Biochemist: Which surface of the target does this nanobody cover? The target is a bacterial YgjP-like metallopeptidase domain-containing protein.

Target sequence: MSNKEFKDRVLSWAKIINVNPKEIQIRKMKRKWASCSSNGRLSFNEELLCQSLEFIDYVIVHELLHLRYPTHNKMFKLMLDIYLKEAEKIK

Starting nanobody: QVQLQESGGGLVQAGGSLRLSCAASGSNFEDDDYGWYRQAPGKQREFVAISQPFGPLYAGSVKGRFTISRDNAKNTVYLQMNSLEPEDTAVYYCNVLEGGQGYWGQGTQVTVSA

This is the structural model for those sequences.
Amino acid sequence: MSNKEFKDRVLSWAKIINVNPKEIQIRKMKRKWASCSSNGRLSFNEELLCQSLEFIDYVIVHELLHLRYPTHNKMFKLMLDIYLKEAEKIK
Amino acid sequence: QVQLQESGGGLVQAGGSLRLSCAASGSNFEDDDYGWYRQAPGKQREFVAISQPFGPLYAGSVKGRFTISRDNAKNTVYLQMNSLEPEDTAVYYCNVLEGGQGYWGQGTQVTVSA
Repeated sequence: MSNKEFKDRVLSWAKIINVNPKEIQIRKMKRKWASCSSNGRLSFNEELLCQSLEFIDYVIVHELLHLRYPTHNKMFKLMLDIYLKEAEKIK
Repeated sequence: QVQLQESGGGLVQAGGSLRLSCAASGSNFEDDDYGWYRQAPGKQREFVAISQPFGPLYAGSVKGRFTISRDNAKNTVYLQMNSLEPEDTAVYYCNVLEGGQGYWGQGTQVTVSA
């Protein structure tokens, strides 16, 4: 998957979830697959782009939900499950 | 920060089973999504399984054969691998989605002979 395709996929998910990431960054990350800053910057490990779509979508939805739920609270976990099931319907 | 150590790899014949362990130390083990990843020689690292609150997520190639579980009392994540195939041969790594170590550890080698 190209950088453009990946960013387009993140933005497509952002529309479904109804959130607006301030920035989408793809870079080398040694310690994690992704992160979400307090100011709304999403960073993704470049290794993610070659993974299965199932895992790519899991990480994208996970990070986008942090724009609304900063912690892994009950609502974050519930909404993550809902949107991952929606991903199965789309693909 | 979380420190992770993989173990349980080895040589096994096709159709056999292995159980991998990932011992975590440090911060809030129960709050994080721990997963297993693998890298075969000459290939890119790929997702295998991840533990999450509403049930685990598996790569399609391992569904029905691999089971991820966790023991919160021991801060340990397990990967039970059944019906192993030669294509499962790889170094297996444990990591967290967002808060992993500075780089991937050494992992644990799984070799499946025909």

Structural biologist: A largely helical face, including the target's Phe55, Tyr58, His62 and Lys77, and a loop carrying its Trp33. Numbering is sequential along each chain, not by an antibody scheme. All structures and effects here are computed, not measured.

Biochemist: What does the first trial, P53W/L57K/G100A, do?

Structural biologist: It is predicted to destabilize the complex, so the start remains the working design. Originally, binder Pro53 rests on target Lys77, binder Leu57 lies against target Glu54 and Tyr58, and binder Gly100 shares a backbone hydrogen bond with target Arg31. The variant cannot be placed reliably, leaving the cause unclear.

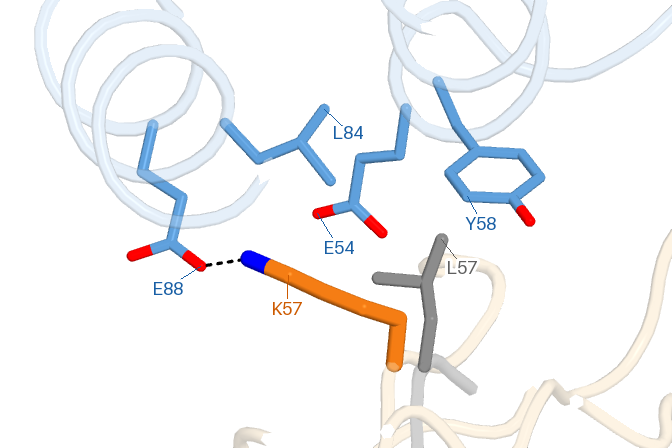
L57K near target Glu54 and Tyr58, with the old side chain gray, the new one orange and target residues blue. Only one of the repeated predictions is pictured each time, with dashes for its possible hydrogen bonds; the text counts only contacts that most of the models share.

Biochemist: And L97Y, in CDR3?

Structural biologist: The predicted effect is positive, and this becomes the working design. Leucine touches target Trp33, Tyr58 and His62. Tyrosine keeps that packing, reaches target Val59 and hydrogen-bonds to Glu63, though a backbone bond to Trp33 goes. A ring tipped with a hydroxyl seems to suit this aromatic patch with its acidic edge. Meanwhile, binder Asp31 trades a bond to target His72 for a salt bridge with Lys77.

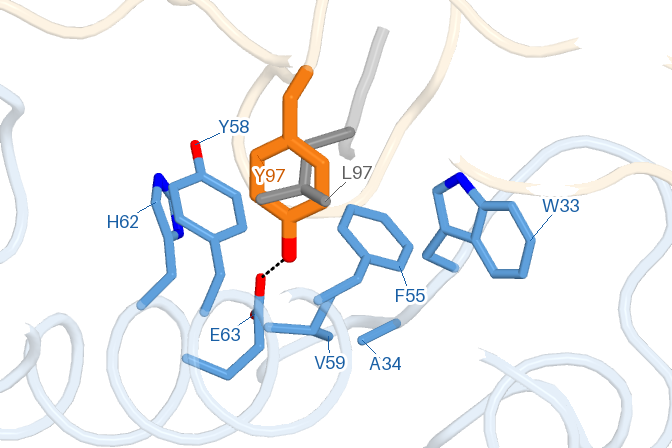
L97Y among target Trp33, Tyr58, Val59, His62 and Glu63.

Biochemist: What about F54Y, in CDR2?

Structural biologist: Predicted stability is about the same, so phenylalanine stays. Either ring lies against target Lys77, Leu78 and Asp81, and the added hydroxyl finds no partner.

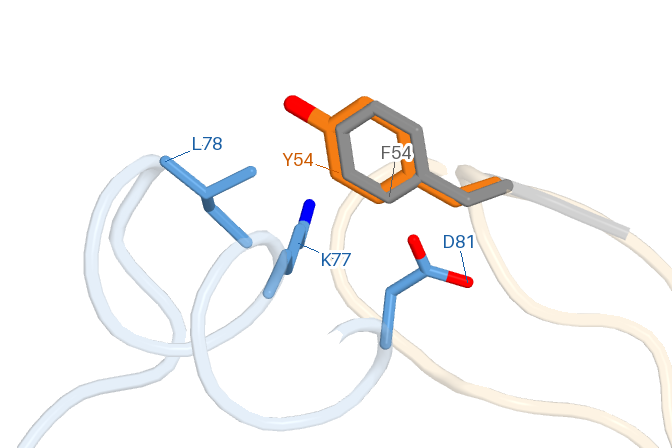
F54Y beside target Lys77, Leu78 and Asp81.

Biochemist: How does F54L/Y97D/Q101E fare?

Structural biologist: Its predicted effect is strongly negative, and it is dropped. It removes two contacting rings and the binder's Gln101, which touches target Lys32. No dependable arrangement emerges. Aspartate might be repelled by target Glu63, but no single mutation can be blamed.

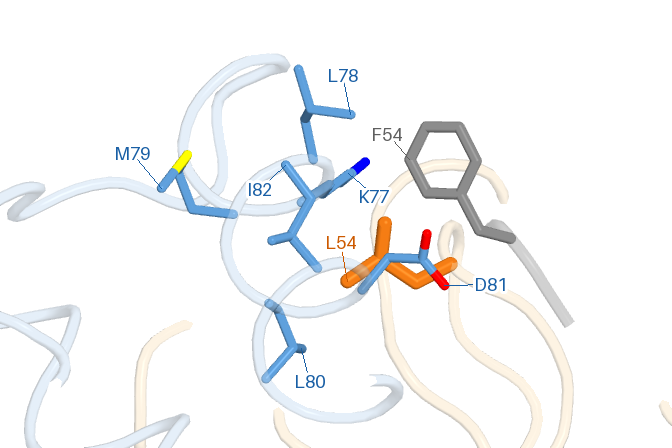
F54L, overlaid on the earlier design's pose, near target Lys77, Leu78 and Asp81.

Biochemist: What happens with Y97M?

Structural biologist: Methionine is predicted to destabilize the complex, so tyrosine stays. It still meets target Tyr58 and His62 but loses Trp33, Val59 and the bond to Glu63. A flexible hydrophobic chain apparently does only part of tyrosine's job.

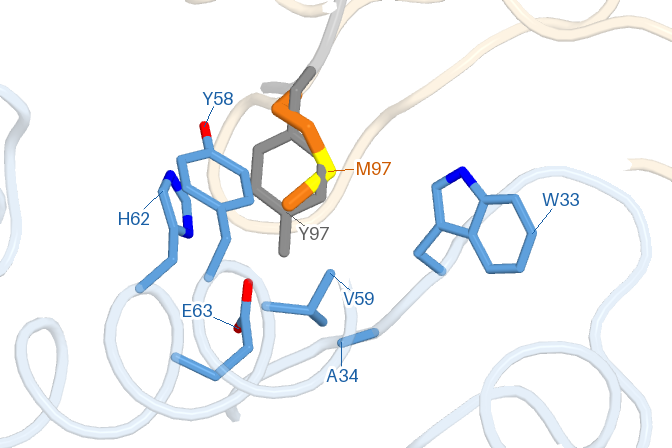
Y97M with target Trp33, Tyr58, His62 and Glu63.

Biochemist: And the trial with P53G/Y97R/G102Y?

Structural biologist: A large destabilization is predicted, and none is kept. The mutations replace the proline on target Lys77, the tyrosine bonded to target Glu63 and a glycine grazing target Arg31. The variant's placement is too uncertain to say what the new side chains touch.

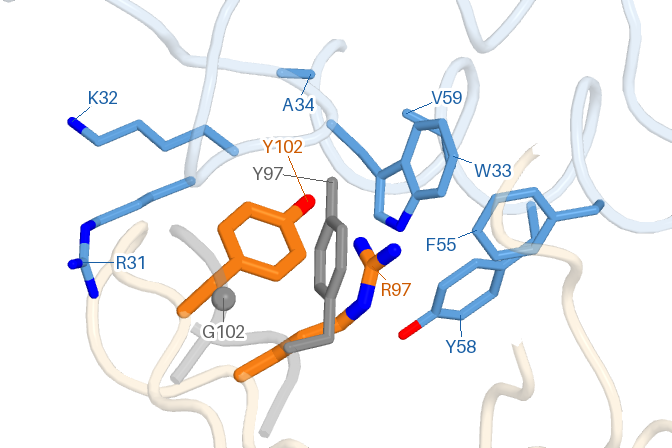
Y97R/G102Y near target Arg31, Trp33 and Tyr58.

Biochemist: What does Q52Y do in CDR2?

Structural biologist: It is predicted to stabilize the complex greatly and joins the working design. Glutamine only brushes target Tyr58, Leu80 and Leu84. Tyrosine settles against target Leu80, Asp81 and Leu84 and hydrogen-bonds to that aspartate. Its ring probably covers leucines that glutamine leaves exposed.

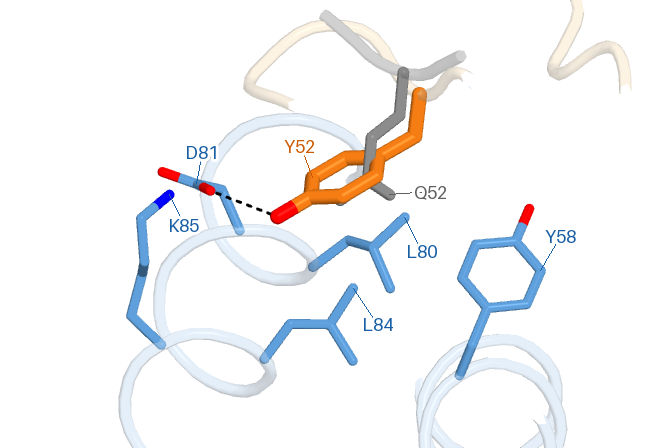
Q52Y beside target Leu80, Asp81 and Leu84.

Biochemist: How about Y97N?

Structural biologist: The predicted effect is strongly negative, so tyrosine remains. Asparagine hydrogen-bonds to target His62 and Glu63 but gives up the ring's packing, while binder Leu57 loses target Tyr58. Polar bonds alone seem insufficient here.

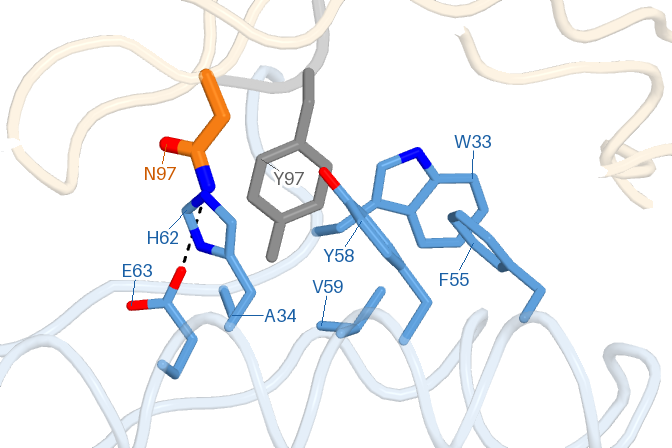
Y97N among target Trp33, Tyr58, His62 and Glu63.

Biochemist: What comes of F54N/Y97T/E98L?

Structural biologist: Together they are predicted to destabilize the complex severely, and are discarded. Binder Asn54 keeps target Asp81 but loses Lys77. Binder Thr97 touches only target Phe55, and binder Leu98 exchanges glutamate's bond to target His72 for contact with Tyr58 and His62. Binder Tyr52 also loses target Asp81, so the damage may be shared.

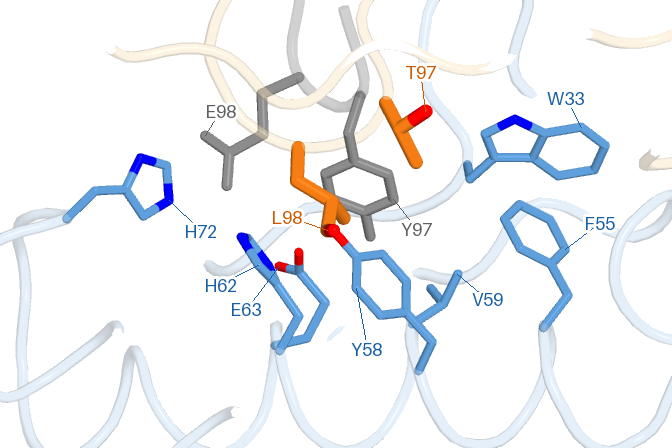
Y97T/E98L near target Phe55, Tyr58, His62 and His72.

Biochemist: And P53A/Y97L/Q101E?

Structural biologist: This trial has a negative predicted effect, leaving the working design unchanged. Binder Ala53 still touches target Lys77, but binder Glu101 only skims target Arg31, where glutamine rested. Binder Leu97 gains target Phe55 but loses Val59 and the Glu63 bond. That fits the earlier preference for tyrosine without isolating it.

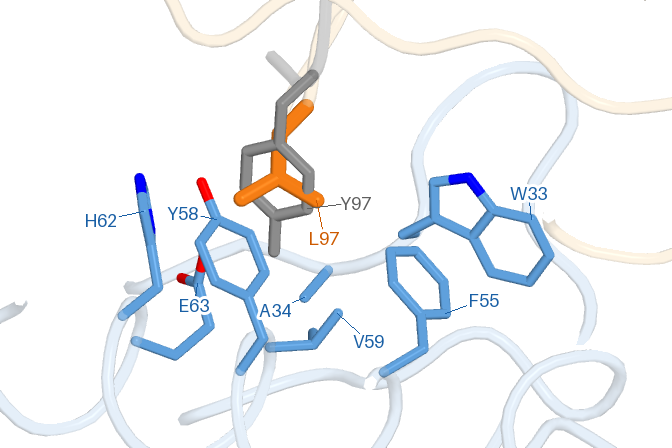
Y97L with target Trp33, Phe55, Tyr58 and His62.

Biochemist: What about F54Q alone?

Structural biologist: The predicted effect is roughly neutral, and it is not adopted. Glutamine keeps target Asp81 and loses Lys77, while binder Glu98 gains contact with target His62. A ring appears dispensable at binder position 54.

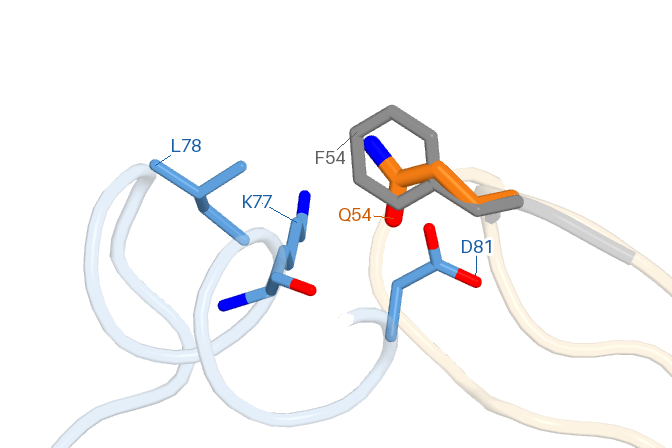
F54Q beside target Lys77, Leu78 and Asp81.

Biochemist: How does D32E/F54Y/Y103G turn out?

Structural biologist: It is predicted to stabilize the complex, and all three carry forward. Binder Tyr54 adds target Leu78 to phenylalanine's contacts with Lys77 and Asp81. Binder Gly103 grazes target Arg31, whereas the tyrosine it replaces has no lasting contact, nor does either acid at binder position 32. Since F54Y alone was neutral earlier, the contacts do not clearly explain the gain.

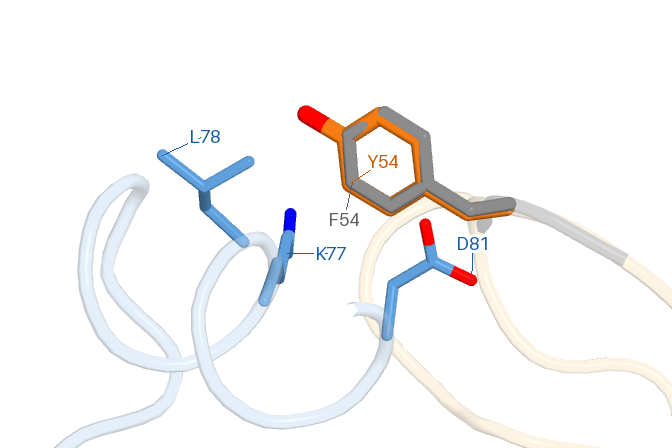
F54Y near target Lys77, Leu78 and Asp81.

Biochemist: What follows from Y34V/P56S/L57I?

Structural biologist: The predicted effect is positive, making this the working design. Binder positions 34 and 56 make no persistent target contact before or after. Binder Ile57 touches target Glu54 and Leu84 as well as leucine's partner, Tyr58, and binder Tyr54 gains a backbone hydrogen bond to target Lys85. Isoleucine's branching may fit better between the helices, but its contribution is not isolated.

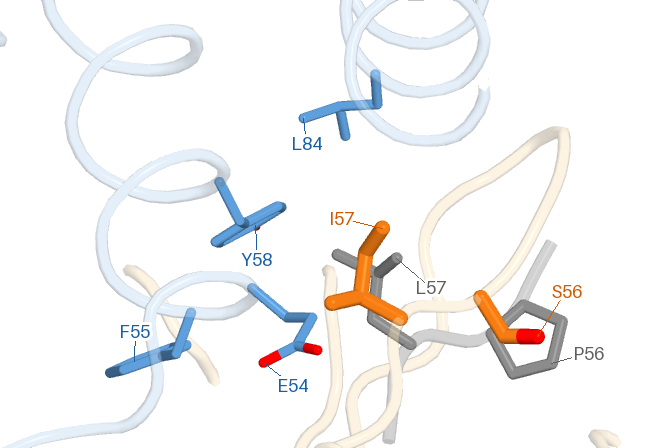
L57I/P56S near target Glu54, Tyr58 and Leu84.

Biochemist: And Y52R/Y54E/G102Q?

Structural biologist: Strong destabilization is predicted, so they are set aside. Binder Arg52 forms a salt bridge with target Asp81 but loses Leu80. Binder Glu54 retains only target Asp81, a like charge, and binder Gln102 loses glycine's backbone bond to target Arg31. The salt bridge apparently cannot offset the combined losses.

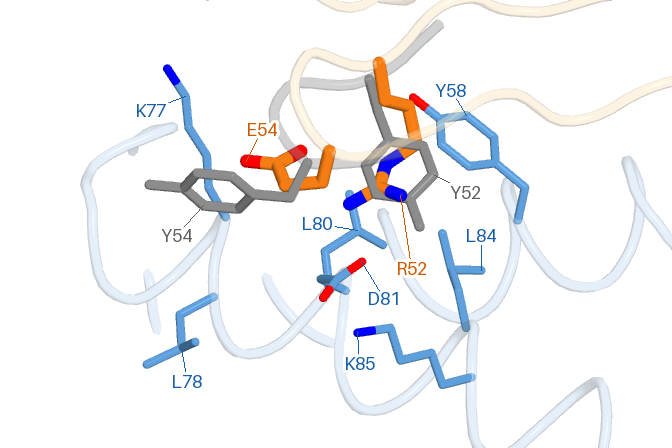
Y52R/Y54E among target Lys77, Leu80, Asp81 and Leu84.

Biochemist: What does G100N change?

Structural biologist: Predicted stability hardly moves, and glycine stays. Asparagine leans on target Arg31, where glycine now has no stable contact, but that extra touch seems to add little.

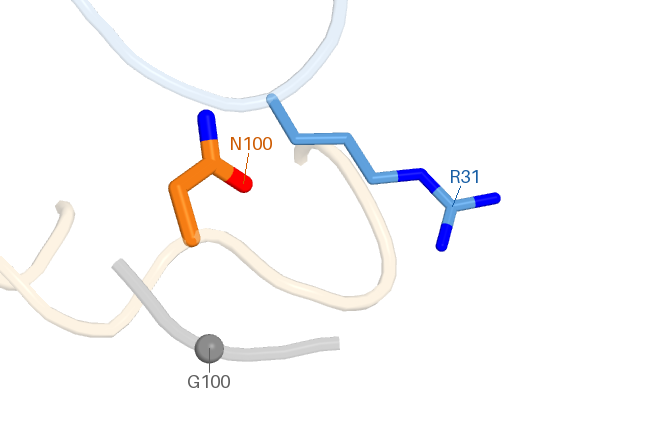
G100N beside target Arg31.

Biochemist: How about Y52S?

Structural biologist: This mutation is predicted to destabilize the complex greatly and is rejected. Serine loses tyrosine's contacts with target Leu80, Asp81 and Leu84. Binder Tyr54 also loses target Leu78 and Lys85, and binder Ile57 loses target Leu84, suggesting that the large ring helps position its neighbours.

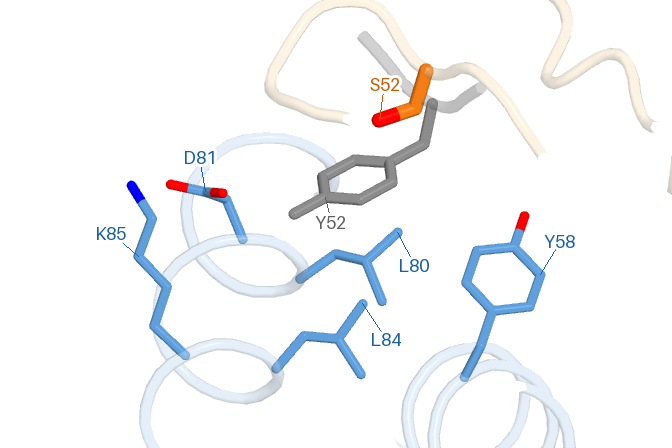
Y52S near target Leu80, Asp81 and Leu84.

Biochemist: And Y52A/E98D/G103Y?

Structural biologist: The predicted effect is strongly negative, so the working design stands. Binder Asp98 keeps glutamate's contacts with target His62 and His72 without crowding the like-charged Glu63, and binder position 103 still only grazes target Arg31. Binder Ala52 loses tyrosine's contacts, as serine does, making it the likeliest cause.

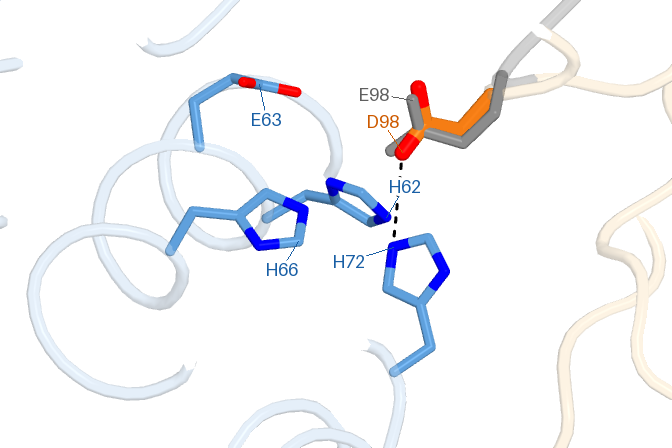
E98D among target His62, Glu63, His66 and His72.

Biochemist: Which design is best overall?

Structural biologist: The one carrying D32E/Y34V/Q52Y/F54Y/P56S/L57I/L97Y/Y103G. Its complex is predicted to be far more stable than the starting one, and its interface is modelled with confidence.

Final nanobody: QVQLQESGGGLVQAGGSLRLSCAASGSNFEDEDVGWYRQAPGKQREFVAISYPYGSIYAGSVKGRFTISRDNAKNTVYLQMNSLEPEDTAVYYCNVYEGGQGGWGQGTQVTVSA

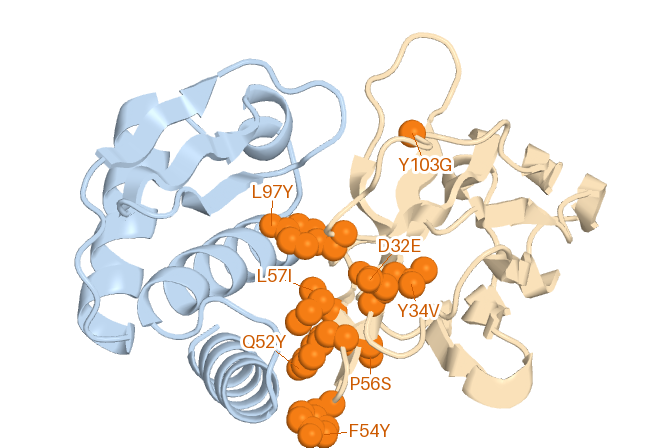
The whole final complex, with the target pale blue, the binder pale orange and side chains that differ from the start as orange spheres.

Biochemist: So what does this target want from a binder?

Structural biologist: The predictions favor tyrosines at binder positions 52 and 97, each covering hydrophobic surface while hydrogen-bonding to an acid. The first meets target Leu80, Leu84 and Asp81; the second meets target Trp33, Tyr58, Val59, His62 and Glu63.

Around them, the binder's framework rings Tyr37 and Phe47 cover target Phe55, and its Glu98 bonds to target His72. Hydrophobic isoleucine appears to suit binder position 57, though it arrives with other mutations. Binder position 54 accepts phenylalanine, tyrosine or glutamine, and position 100 takes glycine or asparagine.

The predictions argue against small polar or purely hydrophobic replacements at binder position 97, and against shrinking position 52. Charged residues at either also fare poorly, though only combinations test them. At both positions, the favored side chain supplies broad packing and a hydrogen bond together.